# Fitting a nanobody to TonB from Acidocella

A phenylalanine sits on a helix of our target, right beside a proline, and offers its aromatic ring to a binder. The target is the energy transducer TonB from Acidocella, possibly just one domain of it, and the binder is a nanobody of 117 residues. Nobody has measured binding here: every structure and every effect we discuss comes from a predictive model.

The target sequence: MNNMSYGTPAPPVPQAHRAMNLSLPMSDAQAVNAPELTIKGNIGADWNAALSKWVNDHKYYPEAAAAQGQQGSVQVEFTVDRQGNVTGLHMLSSSGSPFLDQAWMGMFADNQLPPFPPGTKDSHITVDATMHYEIVP

The starting nanobody: EVQLVESGGGLVQPGGSLRLSCAASGGLSSNDIMGWFRQAPGKEREFVAAILLLDRSTAYADSVKGRFTISADNSKNTAYLQMNSLKPEDTAVYYCAKQRGRPFADWGQGTLVTVSS

Modelled complex:
Amino acid sequence: MNNMSYGTPAPPVPQAHRAMNLSLPMSDAQAVNAPELTIKGNIGADWNAALSKWVNDHKYYPEAAAAQGQQGSVQVEFTVDRQGNVTGLHMLSSSGSPFLDQAWMGMFADNQLPPFPPGTKDSHITVDATMHYEIVP
Amino acid sequence: EVQLVESGGGLVQPGGSLRLSCAASGGLSSNDIMGWFRQAPGKEREFVAAILLLDRSTAYADSVKGRFTISADNSKNTAYLQMNSLKPEDTAVYYCAKQRGRPFADWGQGTLVTVSS
């Protein structure tokens, strides 16, 4: 008799819209190496805080890169409008890993950032963003 | 609502082959990372393989390198896992995942692969 006590295992319980964090258990390494944001333009400090929170809520370490032991830093530059729409996204520095590069780039390309605070005069703000992917032993 | 549906699992003898499919109802784009994970009874889910659709870069767990091949066909919105030289240790429920610009991936419900004589 096998250790399952019958011929087939029970099917998994269905879960609609299930999401799982694909970050390594070492996500504390990302907290130690917080992303660096350089905001170029006239915008209130409340937006800087909102952007920092948004980035920290969305950052992740792709499992494909982690499984290959890939580390490095990715730097991007982009422009944001009043509604949080991103344009002009391009890489300034590659990590050498296409998985790490795509994780950082894709985060800004495929999402809407926080909108500008009321009273912001600039119609567009440029951001340089650097992510440090490090696996802590 | 994005749904991923795995198929192609089954019972196979050691040394055999299976091809798993993952149909993505929301479609695939060049920014997607498609992956396969597996979970054996009593064990944690583990990474198997991934493909970045933008440039077709792939990654594999050491335990499957040389035996498994991940691919994707954007015109069919489907990712594949070709599994050759199967071993009893490959017995698990296999899950497809899609990740794009977010910390959480979309997951399928899984397909069972049993490798036994």

We number sequentially along each chain, without an antibody numbering scheme. The target's phenylalanine is F99, flanked by P98, with Q102 on the next turn. The nanobody meets this patch with CDR1 and CDR2. Its framework lies against the target's helical E63, A64, A67 and Q68, while CDR3 reaches the target's Y60, D110 and N111.

Edits are always in the nanobody. We compare each mutant with the baseline, the best design so far, beginning with the starting sequence.

## 1. Position 57

We begin in CDR2 with S57->M. The serine rests against the target's P98 and F99.

Predicted binding is reduced. Methionine touches the same two residues, but the nanobody shifts on the target. A hydrophobic side chain might seem ideal here, yet its extra length probably has too little room.

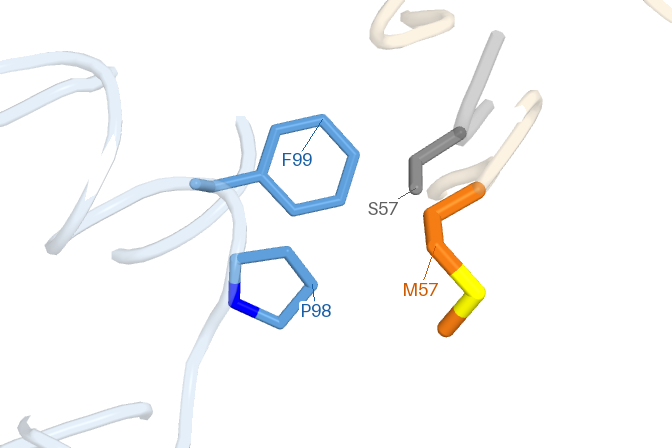
S57->M beside target P98 and F99, with the old side chain gray, the new one orange and target residues blue. Only one of the repeated predictions is pictured each time, with dashes for its possible hydrogen bonds; only those that persist from model to model count as bonds in the text.

## 2. Positions 57 and 99

This mutant pairs S57->V, beside target P98 and F99, with Q99->W in CDR3, where glutamine leans on the target's Y60.

The pair is expected to reduce affinity. Valine keeps the serine's contacts, and binder I33 gains target Q102, but tryptophan turns to target L22 instead of Y60. Losing the tyrosine may matter, though we cannot separate the two edits.

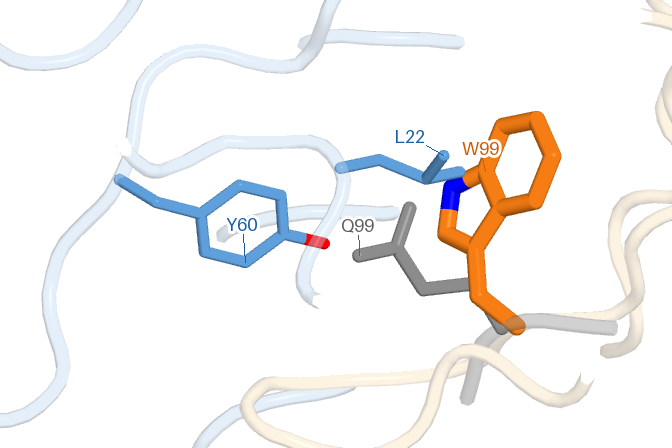
Q99->W with target L22 and Y60.

## 3. Positions 100 and 103

Now take R100->H and P103->L, both in CDR3. The arginine forms a salt bridge with target D110, and the proline lies against target H58 and Y60.

Together they reduce predicted binding. Histidine only grazes D110, and leucine finds no consistent partner. Histidine is shorter than arginine and mostly uncharged, while leucine lacks proline's rigidity, so either could loosen the loop's hold.

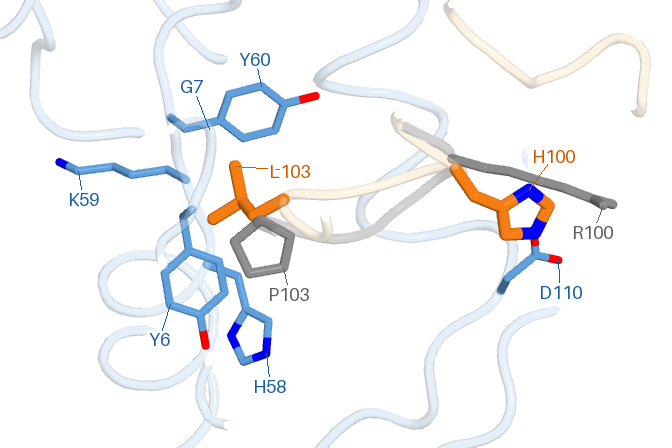
P103->L and R100->H near target H58, Y60 and D110, with the old binder overlaid on the new pose.

## 4. Positions 57 and 99

Here we combine S57->D, next to target P98 and F99, with Q99->T, replacing the glutamine that meets target Y60.

Again, predicted binding is reduced. Aspartate keeps both contacts, but threonine hardly reaches Y60, and a new backbone hydrogen bond from binder R102 to that tyrosine does not compensate. A charge against a nonpolar patch and a shortened side chain are both plausible costs.

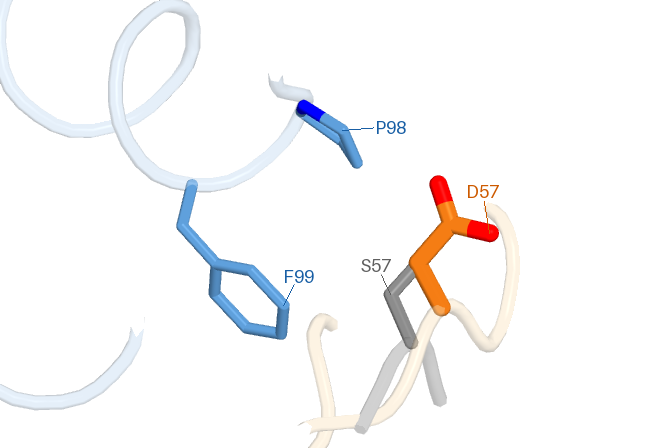
S57->D with target P98 and F99.

## 5. Positions 50 and 100

A50->W replaces a CDR2 alanine that just brushes target A64 and F99. With it comes R100->H, at the salt bridge to target D110.

This mutant is expected to reduce affinity sharply. The model cannot place it with confidence, so we have no reliable new contacts to read. Tryptophan may be too large for the space between the helices and the nanobody, but we never see that edit alone.

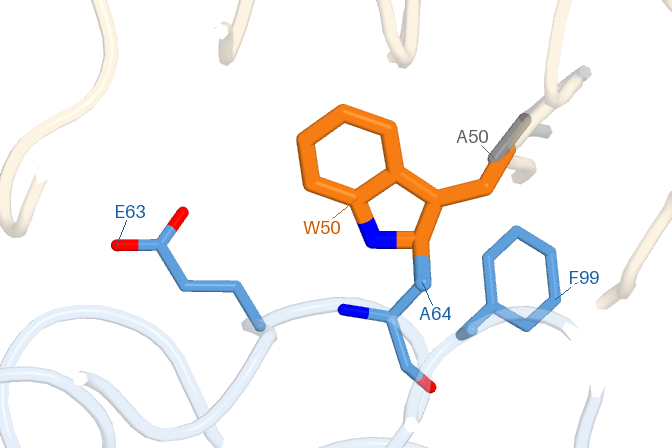
A50->W with target E63, A64 and F99.

## 6. Position 103

Consider P103->R by itself, changing the proline that sits against target H58 and Y60.

The predicted result is reduced binding. Arginine only skims target S5 and Y6, and binder Q99 loses target Y60. Other contacts appear, including binder R102 with target D57 and Y60, and binder R45 with target V13. Since leucine also leaves the proline's partners, I would infer that the ring helps shape CDR3 for this surface.

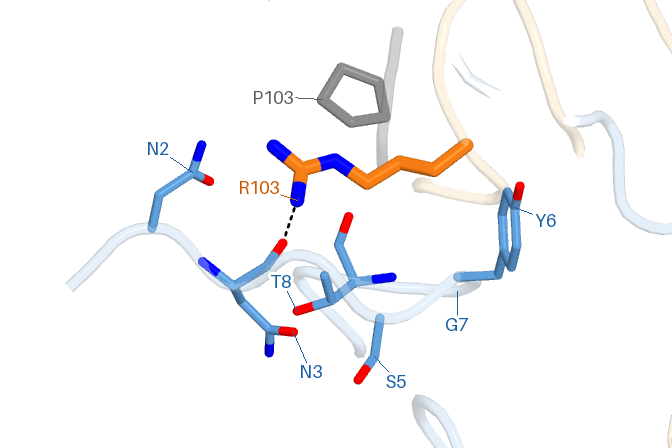
P103->R near target S5 and Y6, with the old binder overlaid on the new pose.

## 7. Position 54

Back in CDR2, L54->R replaces a leucine that makes only slight contact with target Q102.

Predicted binding is improved, and this mutant becomes the baseline. The pose adjusts, yet arginine's contact with Q102 is just as slight, so the contacts do not explain the gain. A long polar side chain may simply suit this edge better than leucine.

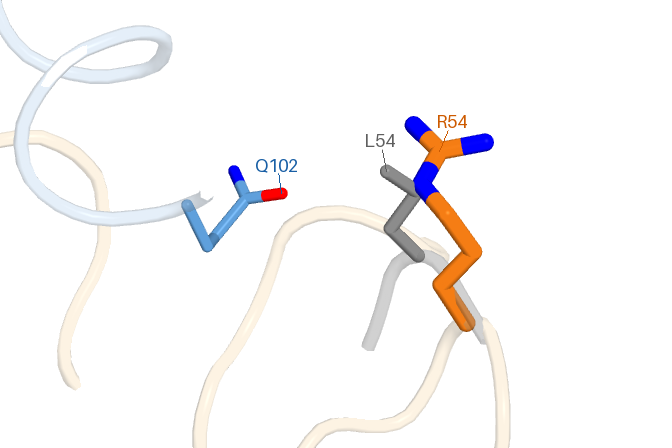
L54->R with target Q102.

## 8. Position 101

With R54 carried forward, we make G101->T in CDR3. The glycine makes a backbone hydrogen bond to target N111.

We expect this edit to reduce affinity. The bond disappears, and threonine makes only glancing contact with target H58, Y60, G106 and N111. Glycine permits backbone shapes that other residues resist, and the loop may need that freedom.

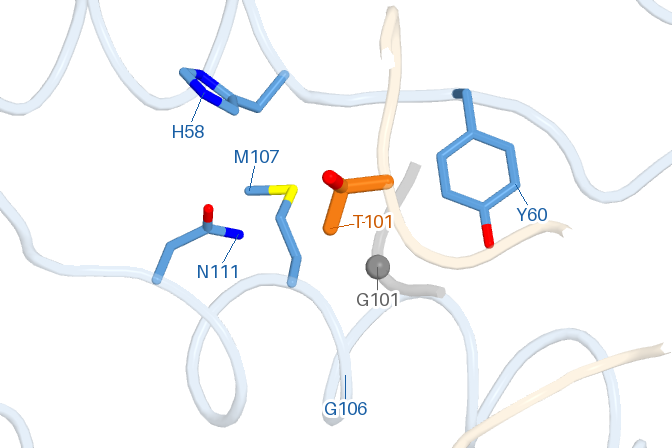
G101->T near target H58, Y60, G106 and N111, with the old binder overlaid on the new pose.

## 9. Position 101

G101->K puts a long, positive side chain on that same glycine, the partner of target N111.

Here too, predicted binding is reduced. Lysine bonds to the backbone of target D110, and binder N31 gains hydrogen bonds to target Q102 and D110. But three contacts go: binder S57 with target F99, binder A59 with target A64, and binder R100 with target D110. Making room for a side chain seems to disturb the wider fit.

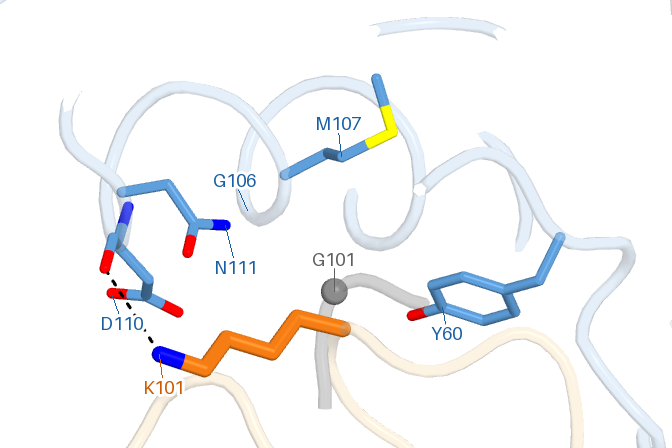
G101->K with target Y60, D110 and N111.

## 10. Positions 31 and 99

Next come N31->S in CDR1 and Q99->E in CDR3. In the baseline, the asparagine has a backbone hydrogen bond to target Q102, and the glutamine rests on target Y60.

The combination is expected to enhance affinity, so both edits join the baseline. Glutamate keeps the contact with Y60 and adds a hydrogen bond, while serine retains little contact with Q102. Glutamate has glutamine's reach and is a good acceptor for a tyrosine hydroxyl, a likely explanation that this pair cannot prove. Notice that binder G101 loses its bond to target N111, so that bond appears dispensable.

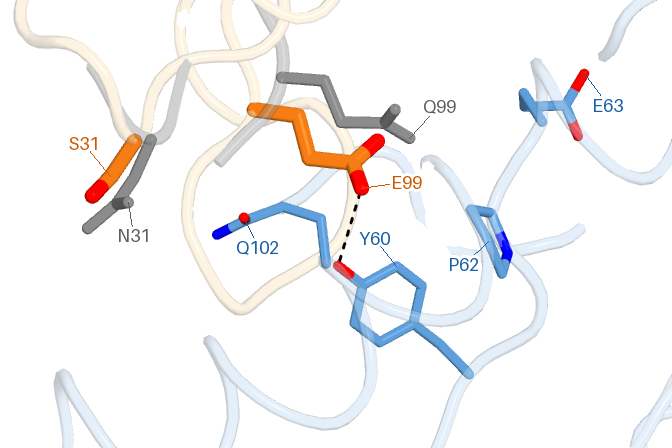
Q99->E and N31->S with target Y60, P62, E63 and Q102.

## 11. Positions 29 and 105

This mutant carries S29->L in CDR1 and A105->Q in CDR3. Neither original residue touches the target consistently.

Predicted binding is improved, and we keep both edits in the baseline. The pose moves, but neither new residue gains a lasting partner, leaving the result unexplained by contacts. An indirect effect on loop shape is possible.

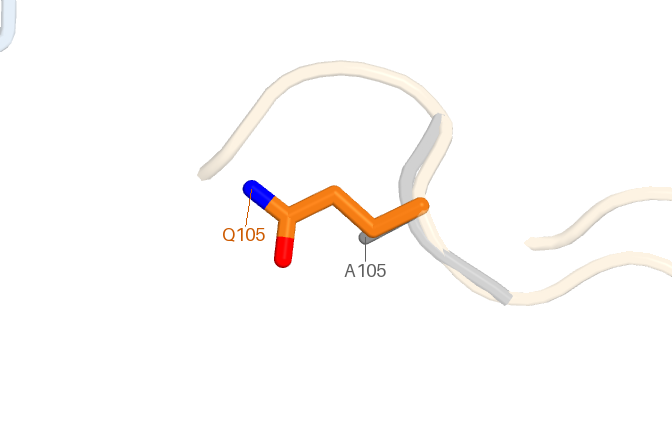
A105->Q, with the old binder overlaid on the new pose and no target residue close enough to draw.

## 12. Positions 52 and 57

We turn to L52->I and S57->P in CDR2. Both original residues contact target P98 and F99, and the leucine also reaches Q102.

These edits reduce predicted binding. Isoleucine keeps all three partners, but proline loses F99, and binder A59 loses target A64. Binder S31 and I33 gain target Q102, and binder A50 gains F99, without making up the difference. Proline's constrained backbone or isoleucine's branching could be reshaping CDR2.

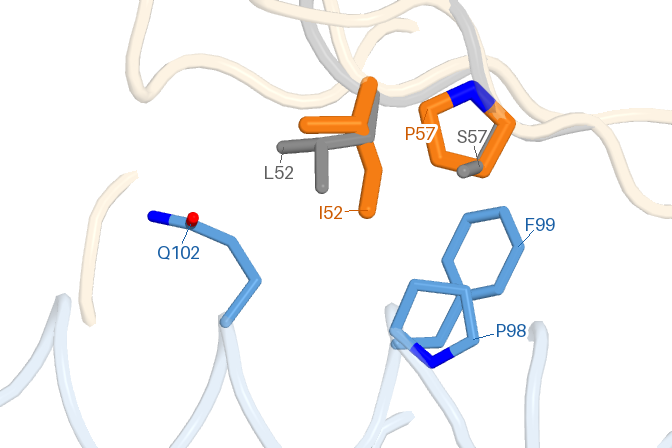
L52->I and S57->P with target P98, F99 and Q102, with the old binder overlaid on the new pose.

## 13. Positions 33 and 54

Now we pair I33->L with R54->D. The CDR1 isoleucine presses against target F99, and in the current baseline the arginine hydrogen-bonds to target Q102.

Affinity is expected to fall. Leucine still meets F99, but aspartate has no stable contact, and binder F37 loses target E63. Aspartate probably lacks the reach to replace arginine, although the leucine may share responsibility.

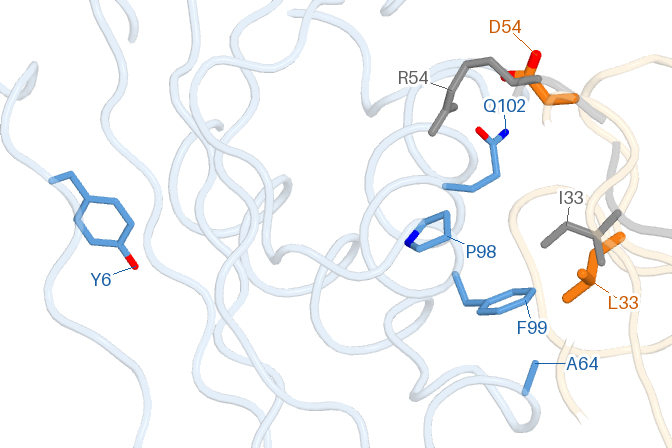
I33->L and R54->D with target P98, F99 and Q102.

## 14. Position 52

L52->R changes just the leucine that spans target P98, F99 and Q102.

The edit reduces predicted binding. Arginine keeps P98 and Q102 and hydrogen-bonds to the P98 backbone, while binder I33 gains Q102. However, position 52 no longer contacts F99. Nonpolar cover for that ring seems worth more than the added bond.

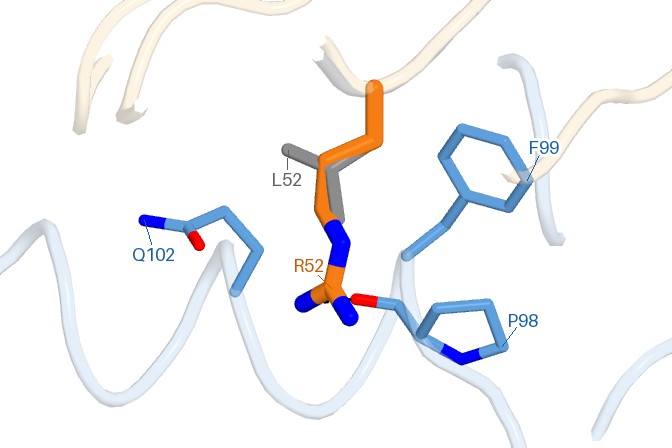
L52->R with target P98, F99 and Q102, with the old binder overlaid on the new pose.

## 15. Position 33

I33->S puts a small polar residue where isoleucine meets target F99.

Predicted binding is greatly reduced. Serine scarcely reaches the ring, and as the pose shifts, binder E99 loses its hydrogen bond to target Y60. With only one edit, we can reasonably infer that hydrophobic bulk here helps seat the whole nanobody.

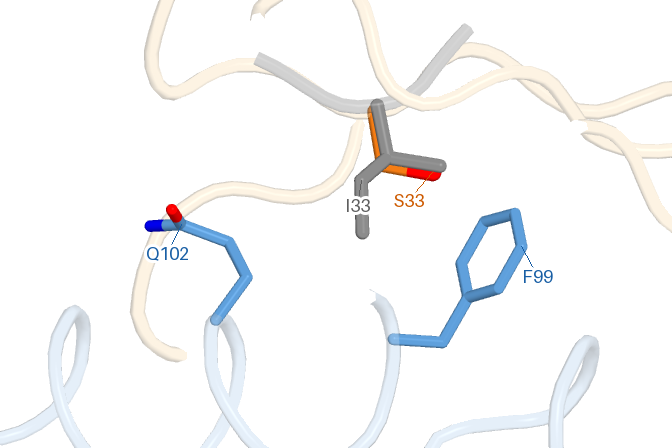
I33->S with target F99 and Q102.

## 16. Positions 55 and 57

Take D55->W and S57->R in CDR2. The aspartate lightly touches target P98, and the serine contacts both P98 and F99.

We expect a large reduction in affinity. Tryptophan merely brushes target Q102, arginine keeps P98 but loses F99, and binder F47 loses target E63. Two bulky residues probably crowd this loop, though their separate effects are unknown.

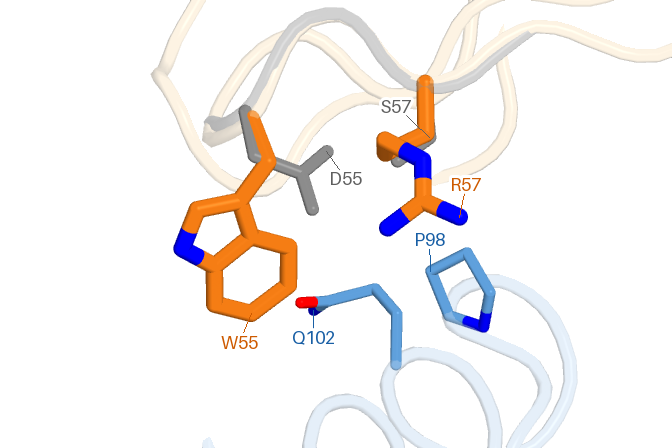
S57->R and D55->W with target P98 and Q102, with the old binder overlaid on the new pose.

## What this target wants

The best design is mutant 11, carrying S29->L, N31->S, L54->R, Q99->E and A105->Q. Its predicted binding is greatly improved over the start, and its interface is modelled with confidence.

The final sequence: EVQLVESGGGLVQPGGSLRLSCAASGGLLSSDIMGWFRQAPGKEREFVAAILLRDRSTAYADSVKGRFTISADNSKNTAYLQMNSLKPEDTAVYYCAKERGRPFQDWGQGTLVTVSS

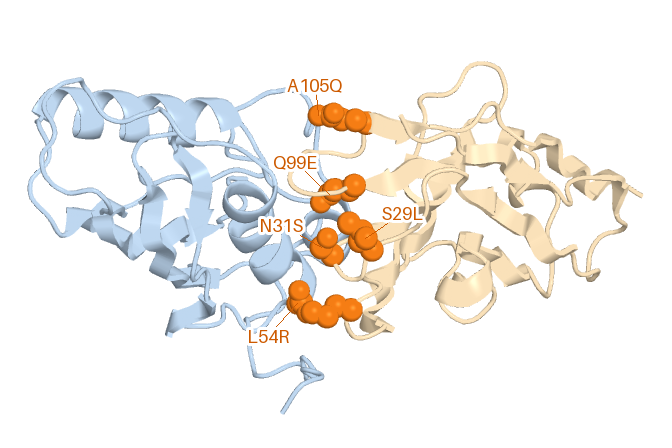
The whole final complex, with the target pale blue, the binder pale orange and side chains that differ from the start as orange spheres.

The predictions favor a close, largely nonpolar fit around target P98 and F99. Keep hydrophobic side chains at binder I33 and L52, and a small serine at 57. Every mutant replacing that serine has reduced predicted binding, though only methionine is tested alone.

Along the target's helix from E63 to Q68, binder F37, F47 and F104 supply aromatic contacts, A59 fits against A64 and Q68, and the binder's own Y60 makes a backbone hydrogen bond to Q68. These positions are never edited, so their support is structural only.

At the edges, the predictions favor polar side chains with enough reach: binder R54 for target Q102, binder E99 for target Y60, and binder R100 against target D110, although the final model lacks the original salt bridge. They also favor keeping G101 and P103, probably for the shape of CDR3.

The models argue against a small polar residue at binder position 33, arginine at 52 and, less certainly, large side chains at 50, 55 and 57. Above all, be wary of gaining a hydrogen bond at the cost of contact with the target's F99.